The target was a helix-turn-helix domain-containing protein from Escherichia coli.

Target sequence: MVIPVKYTEKRVELILNALKEGYSLREIAEMPSIGISRQTINDWRHRYPEFNDAITWIQTTNAIDHWETALEQTEKAIRAAHLDGDTKLECAMLMKAAEINIRLGELKLKLRKPGWLENDE

Starting nanobody, numbered sequentially along the chain: EVQLVESGGGLVQAGGSLRLFCAASGFTFSKYHMAWLRQAPGKRREWVALILSSGSTVYAKSVKDRFTISRDNAKNTVSLQMNSLKPEDTAIYFCAKIDYSGGIFDVSWGQGTQVTVSS

Co-folded model of the target and the binder:
Amino acid sequence: MVIPVKYTEKRVELILNALKEGYSLREIAEMPSIGISRQTINDWRHRYPEFNDAITWIQTTNAIDHWETALEQTEKAIRAAHLDGDTKLECAMLMKAAEINIRLGELKLKLRKPGWLENDE
Amino acid sequence: EVQLVESGGGLVQAGGSLRLFCAASGFTFSKYHMAWLRQAPGKRREWVALILSSGSTVYAKSVKDRFTISRDNAKNTVSLQMNSLKPEDTAIYFCAKIDYSGGIFDVSWGQGTQVTVSS
């Protein structure tokens, strides 16, 4: 007989804080220190809307932060390639920046006030 | 009408403590996740603490173990206790209501309160 893991504030906090630090749900489910399976996390997302909302919020904001950081690094690479006269690298990095901006646009549609995640327009 | 009013900001020395308060009105407070956001000069806005409607808390790595978010559903308040303050904590701090509906987060926040940490 399998005894279900109880949904508690402590266990929720362990999962959500690990998620905020950048671990995926799959990685979290494999952590012995957390001891909560992938299936249990999925079951809790279906059963507890507050948990699912928090997961979605953290995943969305993590993804935006990730791609904005990648955009900043790509923009630096564009400037460096331009100054070096490396046209091939400059074009490749411009295409990468365009792809990142598309992904950012899709993610920010999930947030009604996208300006709070950006510096001034 | 949703209103969020932040208070408790000010000037404090590095290593010091400060407690922010947020008075909420115009919605059923206990139903919503609440957060503290901050925006430092020249930086993107970030959320630093989240408290679920259930009371569970989540912190940005940079403030974990130094900041404590709490809520009082009877008084419709959210607090942020900030200990061991660093100059990089200097920012405008905003209390936020997080409303998730139809696959979209609708985030409301107040005017903010300035926190300045001097070295």

All structures and binding changes described here were predicted by a computational model, and none was observed experimentally.

## Candidate 1: S56A and V107I

In the starting nanobody, S56 of CDR2 lay against target E13, and V107 of CDR3 against target W57. With S56A and V107I together, predicted affinity rose sharply, and this candidate became the template for further replacements.

A56 still touched E13 and formed a backbone hydrogen bond to target E9. I107 kept W57, reached target L111 and made a backbone-to-backbone hydrogen bond with target R112. The larger aliphatic side chain may have filled the space between W57 and L111 better, although this pair alone could not apportion the gain.

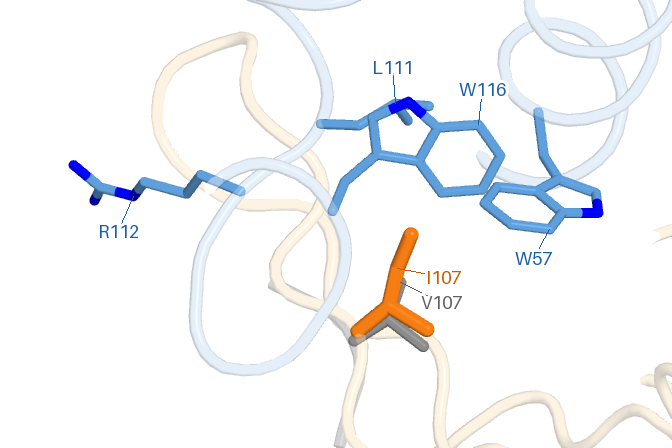
V107I beside target W57, L111, R112 and W116, with the old side chain gray, the new one orange and target residues blue. These views use one predicted model apiece and draw its polar contacts as dashes; a bond that most other predictions lack is treated as absent in the text.

## Candidate 2: F105Y

F105Y added a hydroxyl to a CDR3 residue that contacted target T56, W57 and L111 and paired its backbone with target K110 and R112. The replacement was predicted to impair binding and was not kept.

Y105 retained those contacts and hydrogen-bonded to the backbone of target D53, but binder H33 lost target A54 and binder Y100 lost target T56. Accommodating the polar group probably cost more than its bond returned.

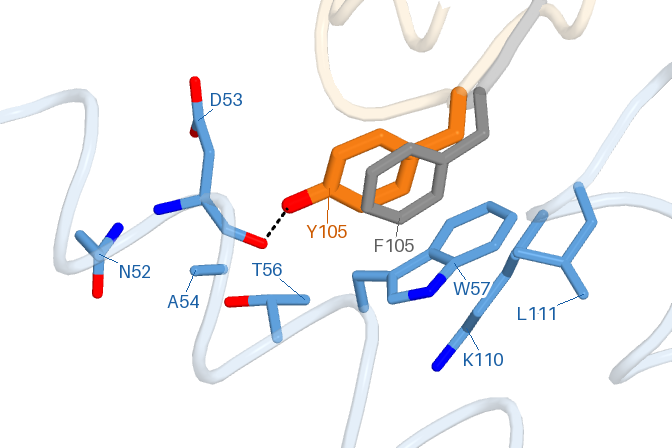
F105Y among target D53, T56, W57, K110 and L111.

## Candidate 3: H33F

H33 of CDR1, which touched target E50 and A54 and hydrogen-bonded to the E50 backbone, was replaced by phenylalanine. H33F outperformed the template in silico and was carried forward with A56 and I107.

F33 gave up the hydrogen bond but covered target D53 as well as E50 and A54. Nearby, binder L52 gained contact with E50, and binder S53 formed hydrogen bonds to it. The nonpolar ring seems to have helped both loops settle against this helix.

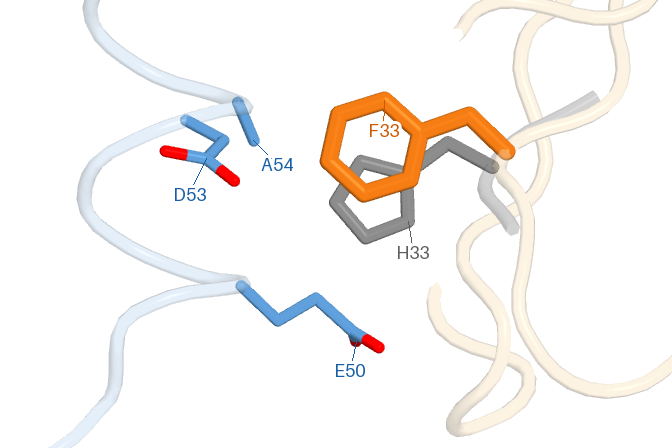
H33F facing target E50, D53 and A54.

## Candidate 4: V58F

V58F enlarged a CDR2 residue seated among target L16, N17, K20 and I58. Predicted affinity fell steeply, and valine stayed. The complex could not be modelled reliably, so the new contacts were unknown, but a ring may have been too bulky for so enclosed a site.

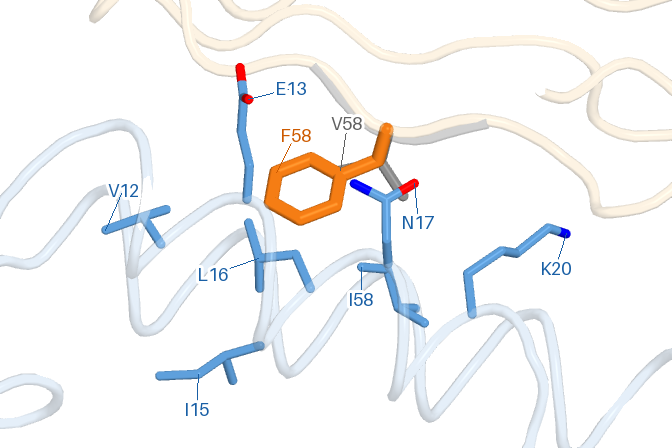
V58F overlaid on the template's pose, near target L16, N17, K20 and I58.

## Candidate 5: F33H and L52Y

F33H restored histidine opposite target E50, D53 and A54, while L52Y altered a CDR2 leucine touching target L16, E50 and A54. The pair was far inferior by the score and was discarded. No dependable binding geometry emerged. Undoing the earlier gain at position 33 probably contributed, but its share could not be separated from that of tyrosine.

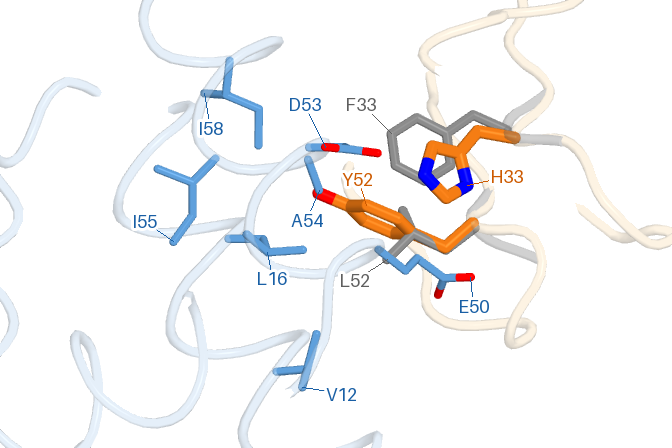
L52Y and F33H placed on the template's pose, with target L16, E50, D53 and A54.

## Candidate 6: A56S and I104S

A56S changed a residue that only grazed target E9, V12 and E13, and I104S shortened a CDR3 side chain resting on target L111 and R112. This candidate underperformed in silico, leaving the template unchanged.

S56 touched V12 and hydrogen-bonded to the E9 backbone, while S104 contacted target K110 instead of L111 and R112. Lost hydrophobic packing at position 104 was a plausible cause.

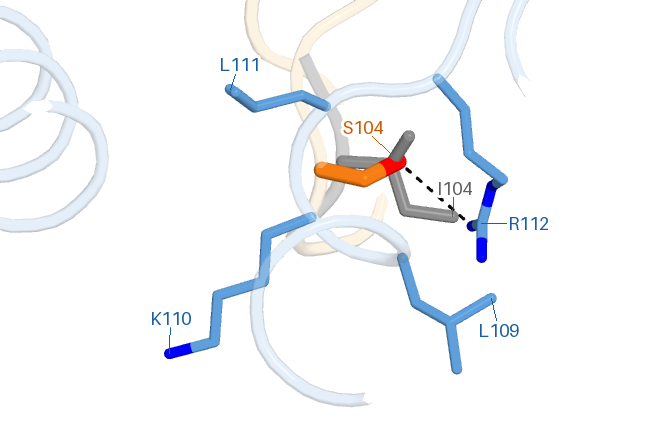
I104S alongside target L109, K110, L111 and R112.

## Candidate 7: D106E

D106E lengthened the CDR3 acid that formed a salt bridge with target R112. Predicted affinity was essentially unchanged, and aspartate was retained. E106 preserved the bridge and also lay against the arginine, suggesting that either length could present the charge adequately.

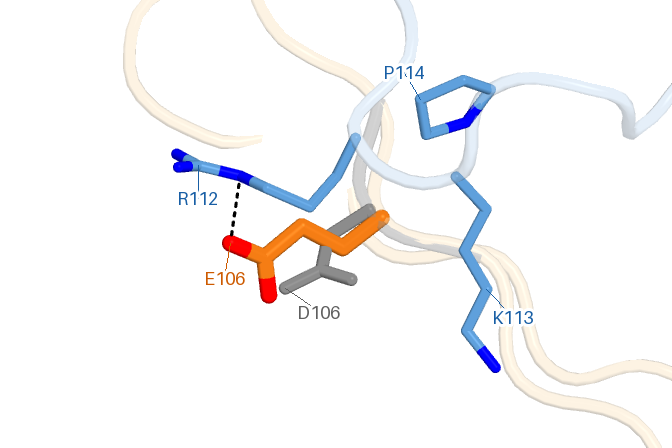
D106E near target R112, K113 and P114.

## Candidate 8: L50F and F105M

L50F enlarged a CDR2 residue touching target W57, and F105M removed the ring lying against target T56, W57 and L111. Together they were predicted to impair binding severely, and neither was adopted.

F50 extended to target A54 and I58. M105 kept the ring's three neighbors, but both it and binder I107 lost their backbone hydrogen bonds to target R112. A loosened CDR3 may have outweighed the added contacts.

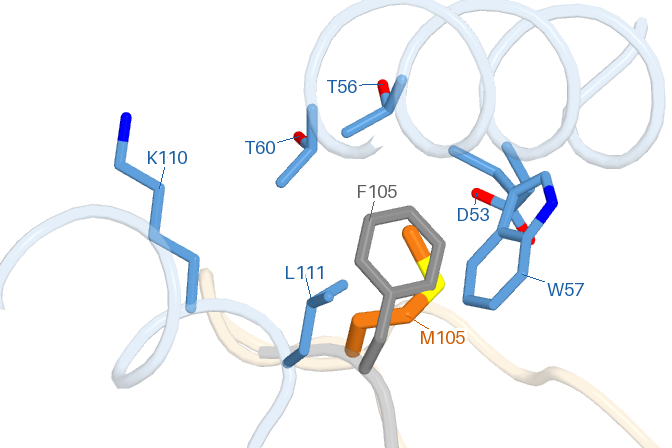
F105M amid target T56, W57, T60, K110 and L111.

## Candidate 9: L52Y

L52Y was next made alone, at the leucine contacting target L16, E50 and A54. It underperformed the template by a wide margin in silico and was dropped. The nanobody could not be placed with confidence, perhaps because tyrosine crowded the space between target L16 and A54. This replacement was therefore sufficient for a large loss like that of candidate 5.

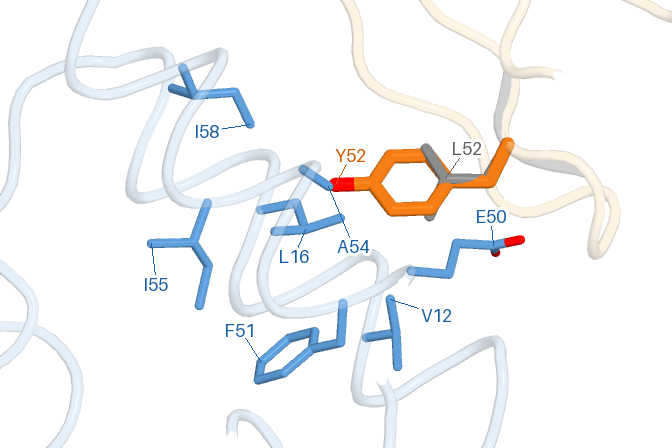
L52Y superimposed on the template's pose, beside target L16, E50 and A54.

## Candidate 10: S53T

S53T added a methyl group to a CDR2 serine that hydrogen-bonded to target E50 through both backbone and side chain. The candidate was about level with the template by the score, so serine remained. T53 made both bonds, and the conserved hydroxyl probably explained the tolerance.

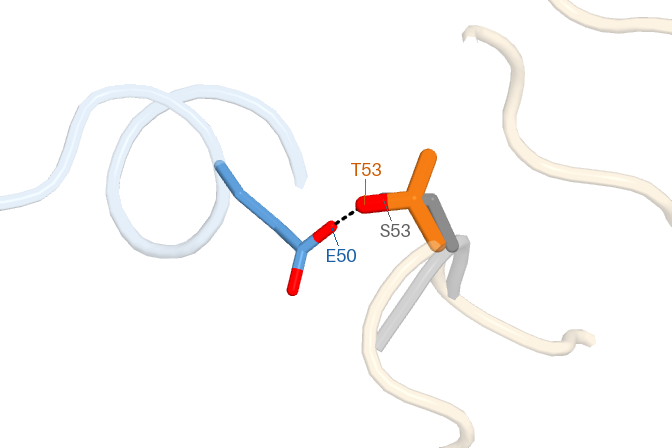
S53T next to target E50.

## Candidate 11: L52N

L52N put a polar amide where leucine had met target L16, E50 and A54. A large fall in predicted affinity followed, and the template stood. No trustworthy arrangement of the complex was found. Because asparagine is close to leucine in size, bulk alone could not explain both losses here; the site appeared to need a nonpolar group of suitable shape.

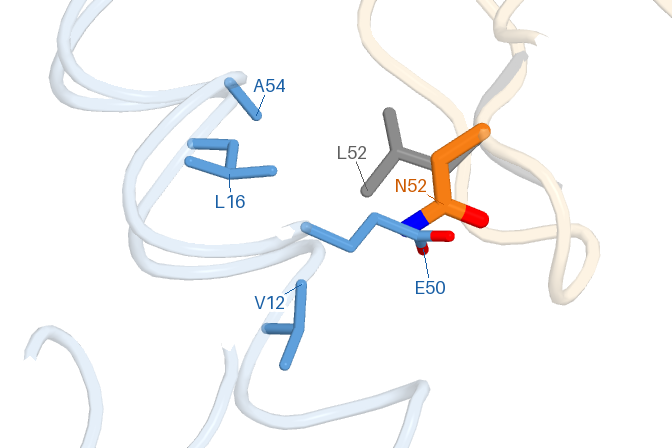
L52N laid over the template's pose, with target V12, L16, E50 and A54.

## Candidate 12: A56S

A56S alone restored the original serine where alanine had skimmed target E9, V12 and E13. Predicted binding hardly changed, and alanine was kept. S56 rested against E13. This indifference suggested that V107I had supplied most of the gain in candidate 1, and I104S most of the loss in candidate 6.

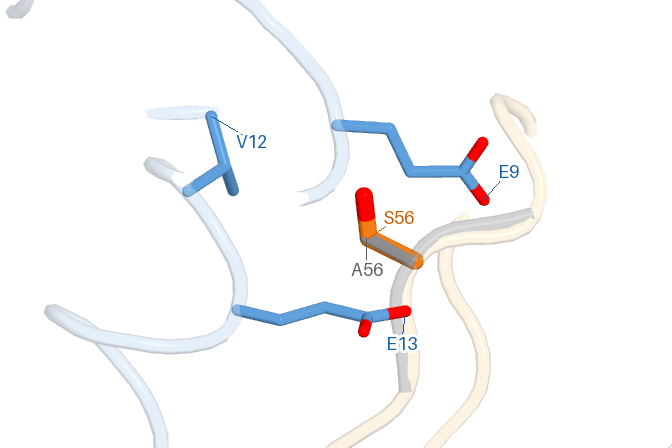
A56S opposite target E9, V12 and E13.

## Candidate 13: Y100D

Y100D exchanged the CDR3 ring covering target D53 and T56 for a short acid. By the score, the candidate was greatly inferior, and it was set aside. Its contacts could not be assigned reliably. The replacement probably both removed packing surface and brought a negative charge near that of target D53.

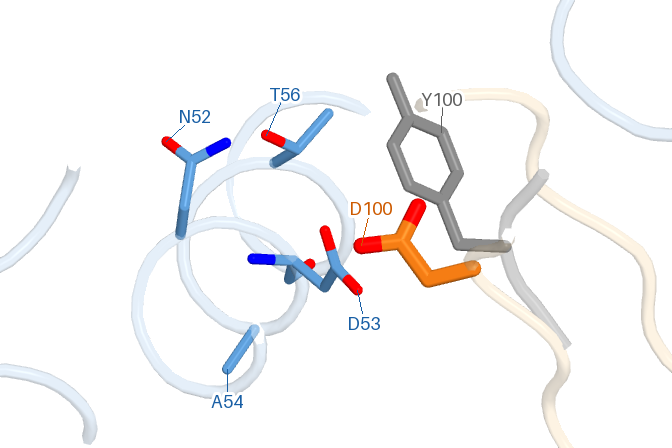
Y100D set on the template's pose, near target N52, D53, A54 and T56.

## Candidate 14: V58H

V58H introduced a polar ring where valine had contacted target L16, N17, K20 and I58. It was predicted to impair binding greatly and was not retained. The model gave no convincing complex. Histidine is smaller than phenylalanine, but it may still have exceeded the room available.

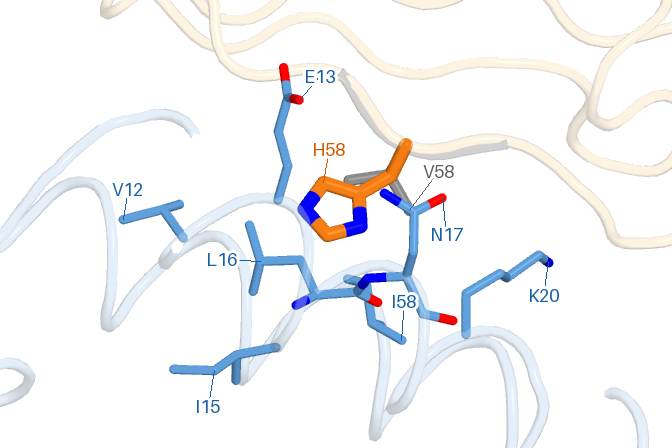
V58H overlaid on the template's pose, among target L16, N17, K20 and I58.

## Candidate 15: F33L and T57G

F33L replaced the ring on target E50, D53 and A54. T57G removed a CDR2 side chain that hydrogen-bonded to target E13, at a residue whose backbone bonded to target E13 and N17. The pair roughly matched the template in silico and was not carried forward.

L33 covered the same three residues as the ring, and G57 kept the backbone bonds. Unless opposing effects cancelled, neither aromaticity at position 33 nor the hydroxyl at position 57 was essential.

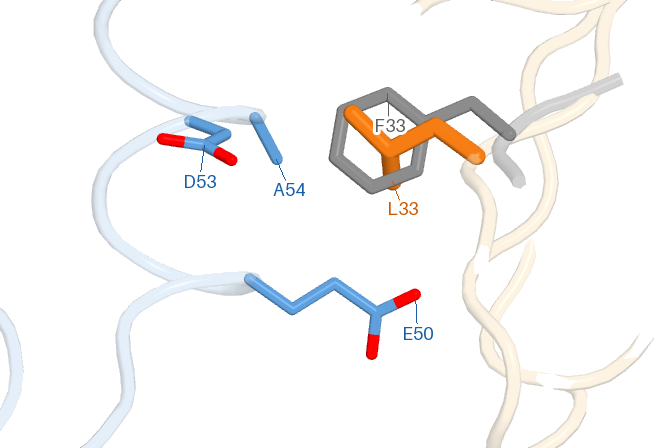
F33L against target E50, D53 and A54.

## Candidate 16: S54R and V58I

S54R replaced a CDR2 serine hydrogen-bonded to target E50, while V58I added one carbon to the valine among target L16, N17, K20 and I58. Predicted affinity held about steady, and the template was unchanged.

R54 lost the E50 bonds and touched target E9. The new isoleucine kept L16, N17 and K20, though not target I58. A branched aliphatic side chain thus seemed acceptable where rings had not been.

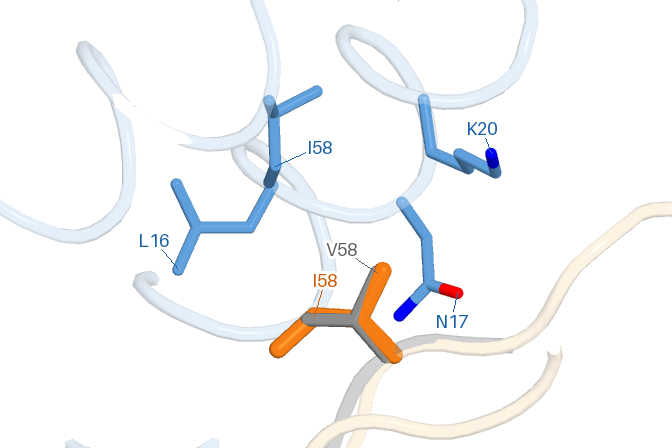
V58I surrounded by target L16, N17, K20 and I58.

## Candidate 17: V58Y

V58Y placed a phenol at the same site, where valine met target L16, N17, K20 and I58. The candidate fell far below the template by the score and was rejected. Again the binding geometry was uncertain. Three rings of differing polarity had now fared alike, pointing to size or shape as the obstacle.

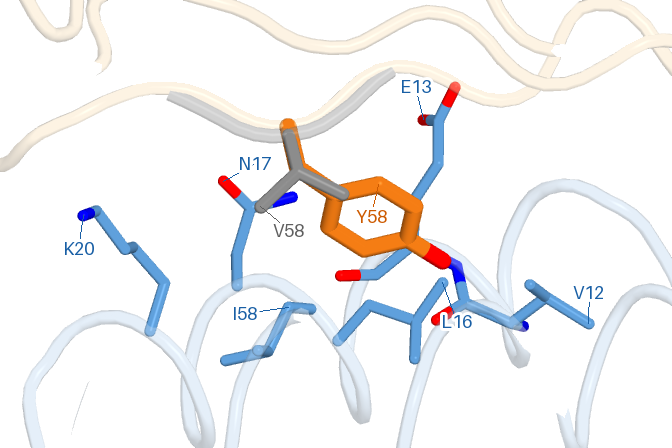
V58Y placed on the template's pose, beside target L16, N17, K20 and I58.

## Candidate 18: L50F

L50F was made by itself, at the leucine touching target W57. Predicted affinity fell, and leucine stayed. F50 contacted target A54 and I58 in addition to W57, and binder R44 gained a salt bridge to target E68, so the contacts did not explain the loss. The decline was smaller than in candidate 8, implying that F105M had added to it there.

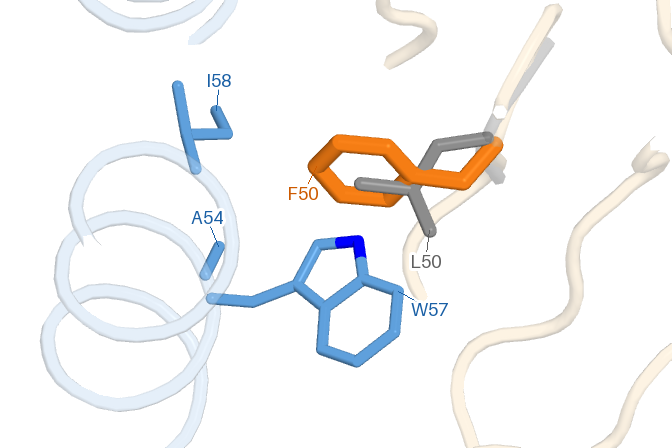
L50F facing target A54, W57 and I58.

## Candidate 19: A56Y and F105M

A56Y enlarged the residue brushing target E9, V12 and E13, and F105M replaced the ring on target T56, W57 and L111. The combination underperformed heavily in silico and was not kept. No reliable complex was obtained. Loss of the CDR3 ring, crowding by tyrosine or both could have been responsible.

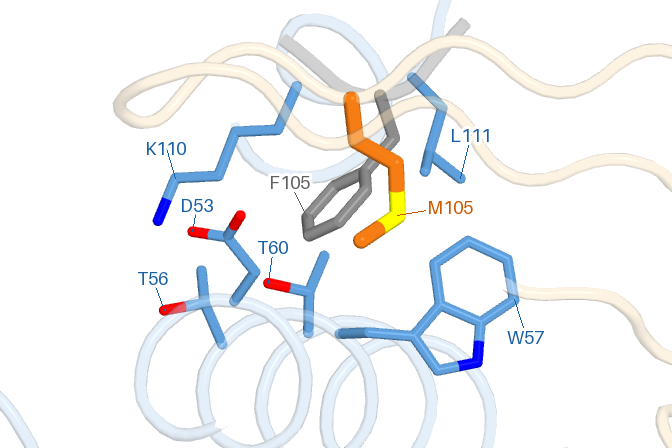
F105M superimposed on the template's pose, with target T56, W57, K110 and L111.

## The resulting design

The best design was candidate 3, which carried H33F, S56A and V107I. It was far superior to the starting nanobody by the score, and its interface was predicted with confidence.

Final sequence: EVQLVESGGGLVQAGGSLRLFCAASGFTFSKYFMAWLRQAPGKRREWVALILSSGATVYAKSVKDRFTISRDNAKNTVSLQMNSLKPEDTAIYFCAKIDYSGGIFDISWGQGTQVTVSS

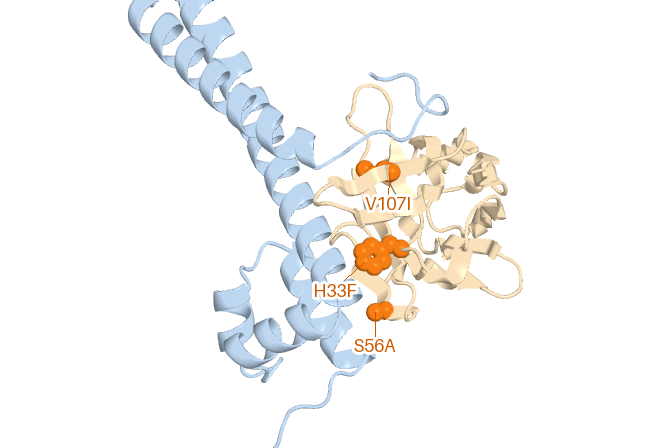
The final complex, with the target pale blue, the binder pale orange and the side chains that differ from the start as orange spheres.

## What the predictions favored

The predictions favored close nonpolar packing around target W57 and L111, supplied by binder F105 and I107 and probably helped by I104. Binder W47, L50 and I98 also contacted W57, and the ring of binder Y100 covered target D53 and T56. Backbone bonds from CDR3 to target K110 and R112 accompanied this packing, and either acid at binder position 106 paired with R112.

Along the target's helices, the preferred binder residues were a nonpolar side chain at position 33, leucine at 52 and a small branched aliphatic one at 58. Positions 53 and 56 tolerated small changes, and 54 and 57 appeared permissive in paired replacements. The predictions argued against rings at 58, tyrosine or asparagine at 52, phenylalanine at 50, aspartate at 100, tyrosine at 105 and, less directly, methionine at 105 and serine at 104. Matching the size and polarity of each site appeared to matter more than adding contacts.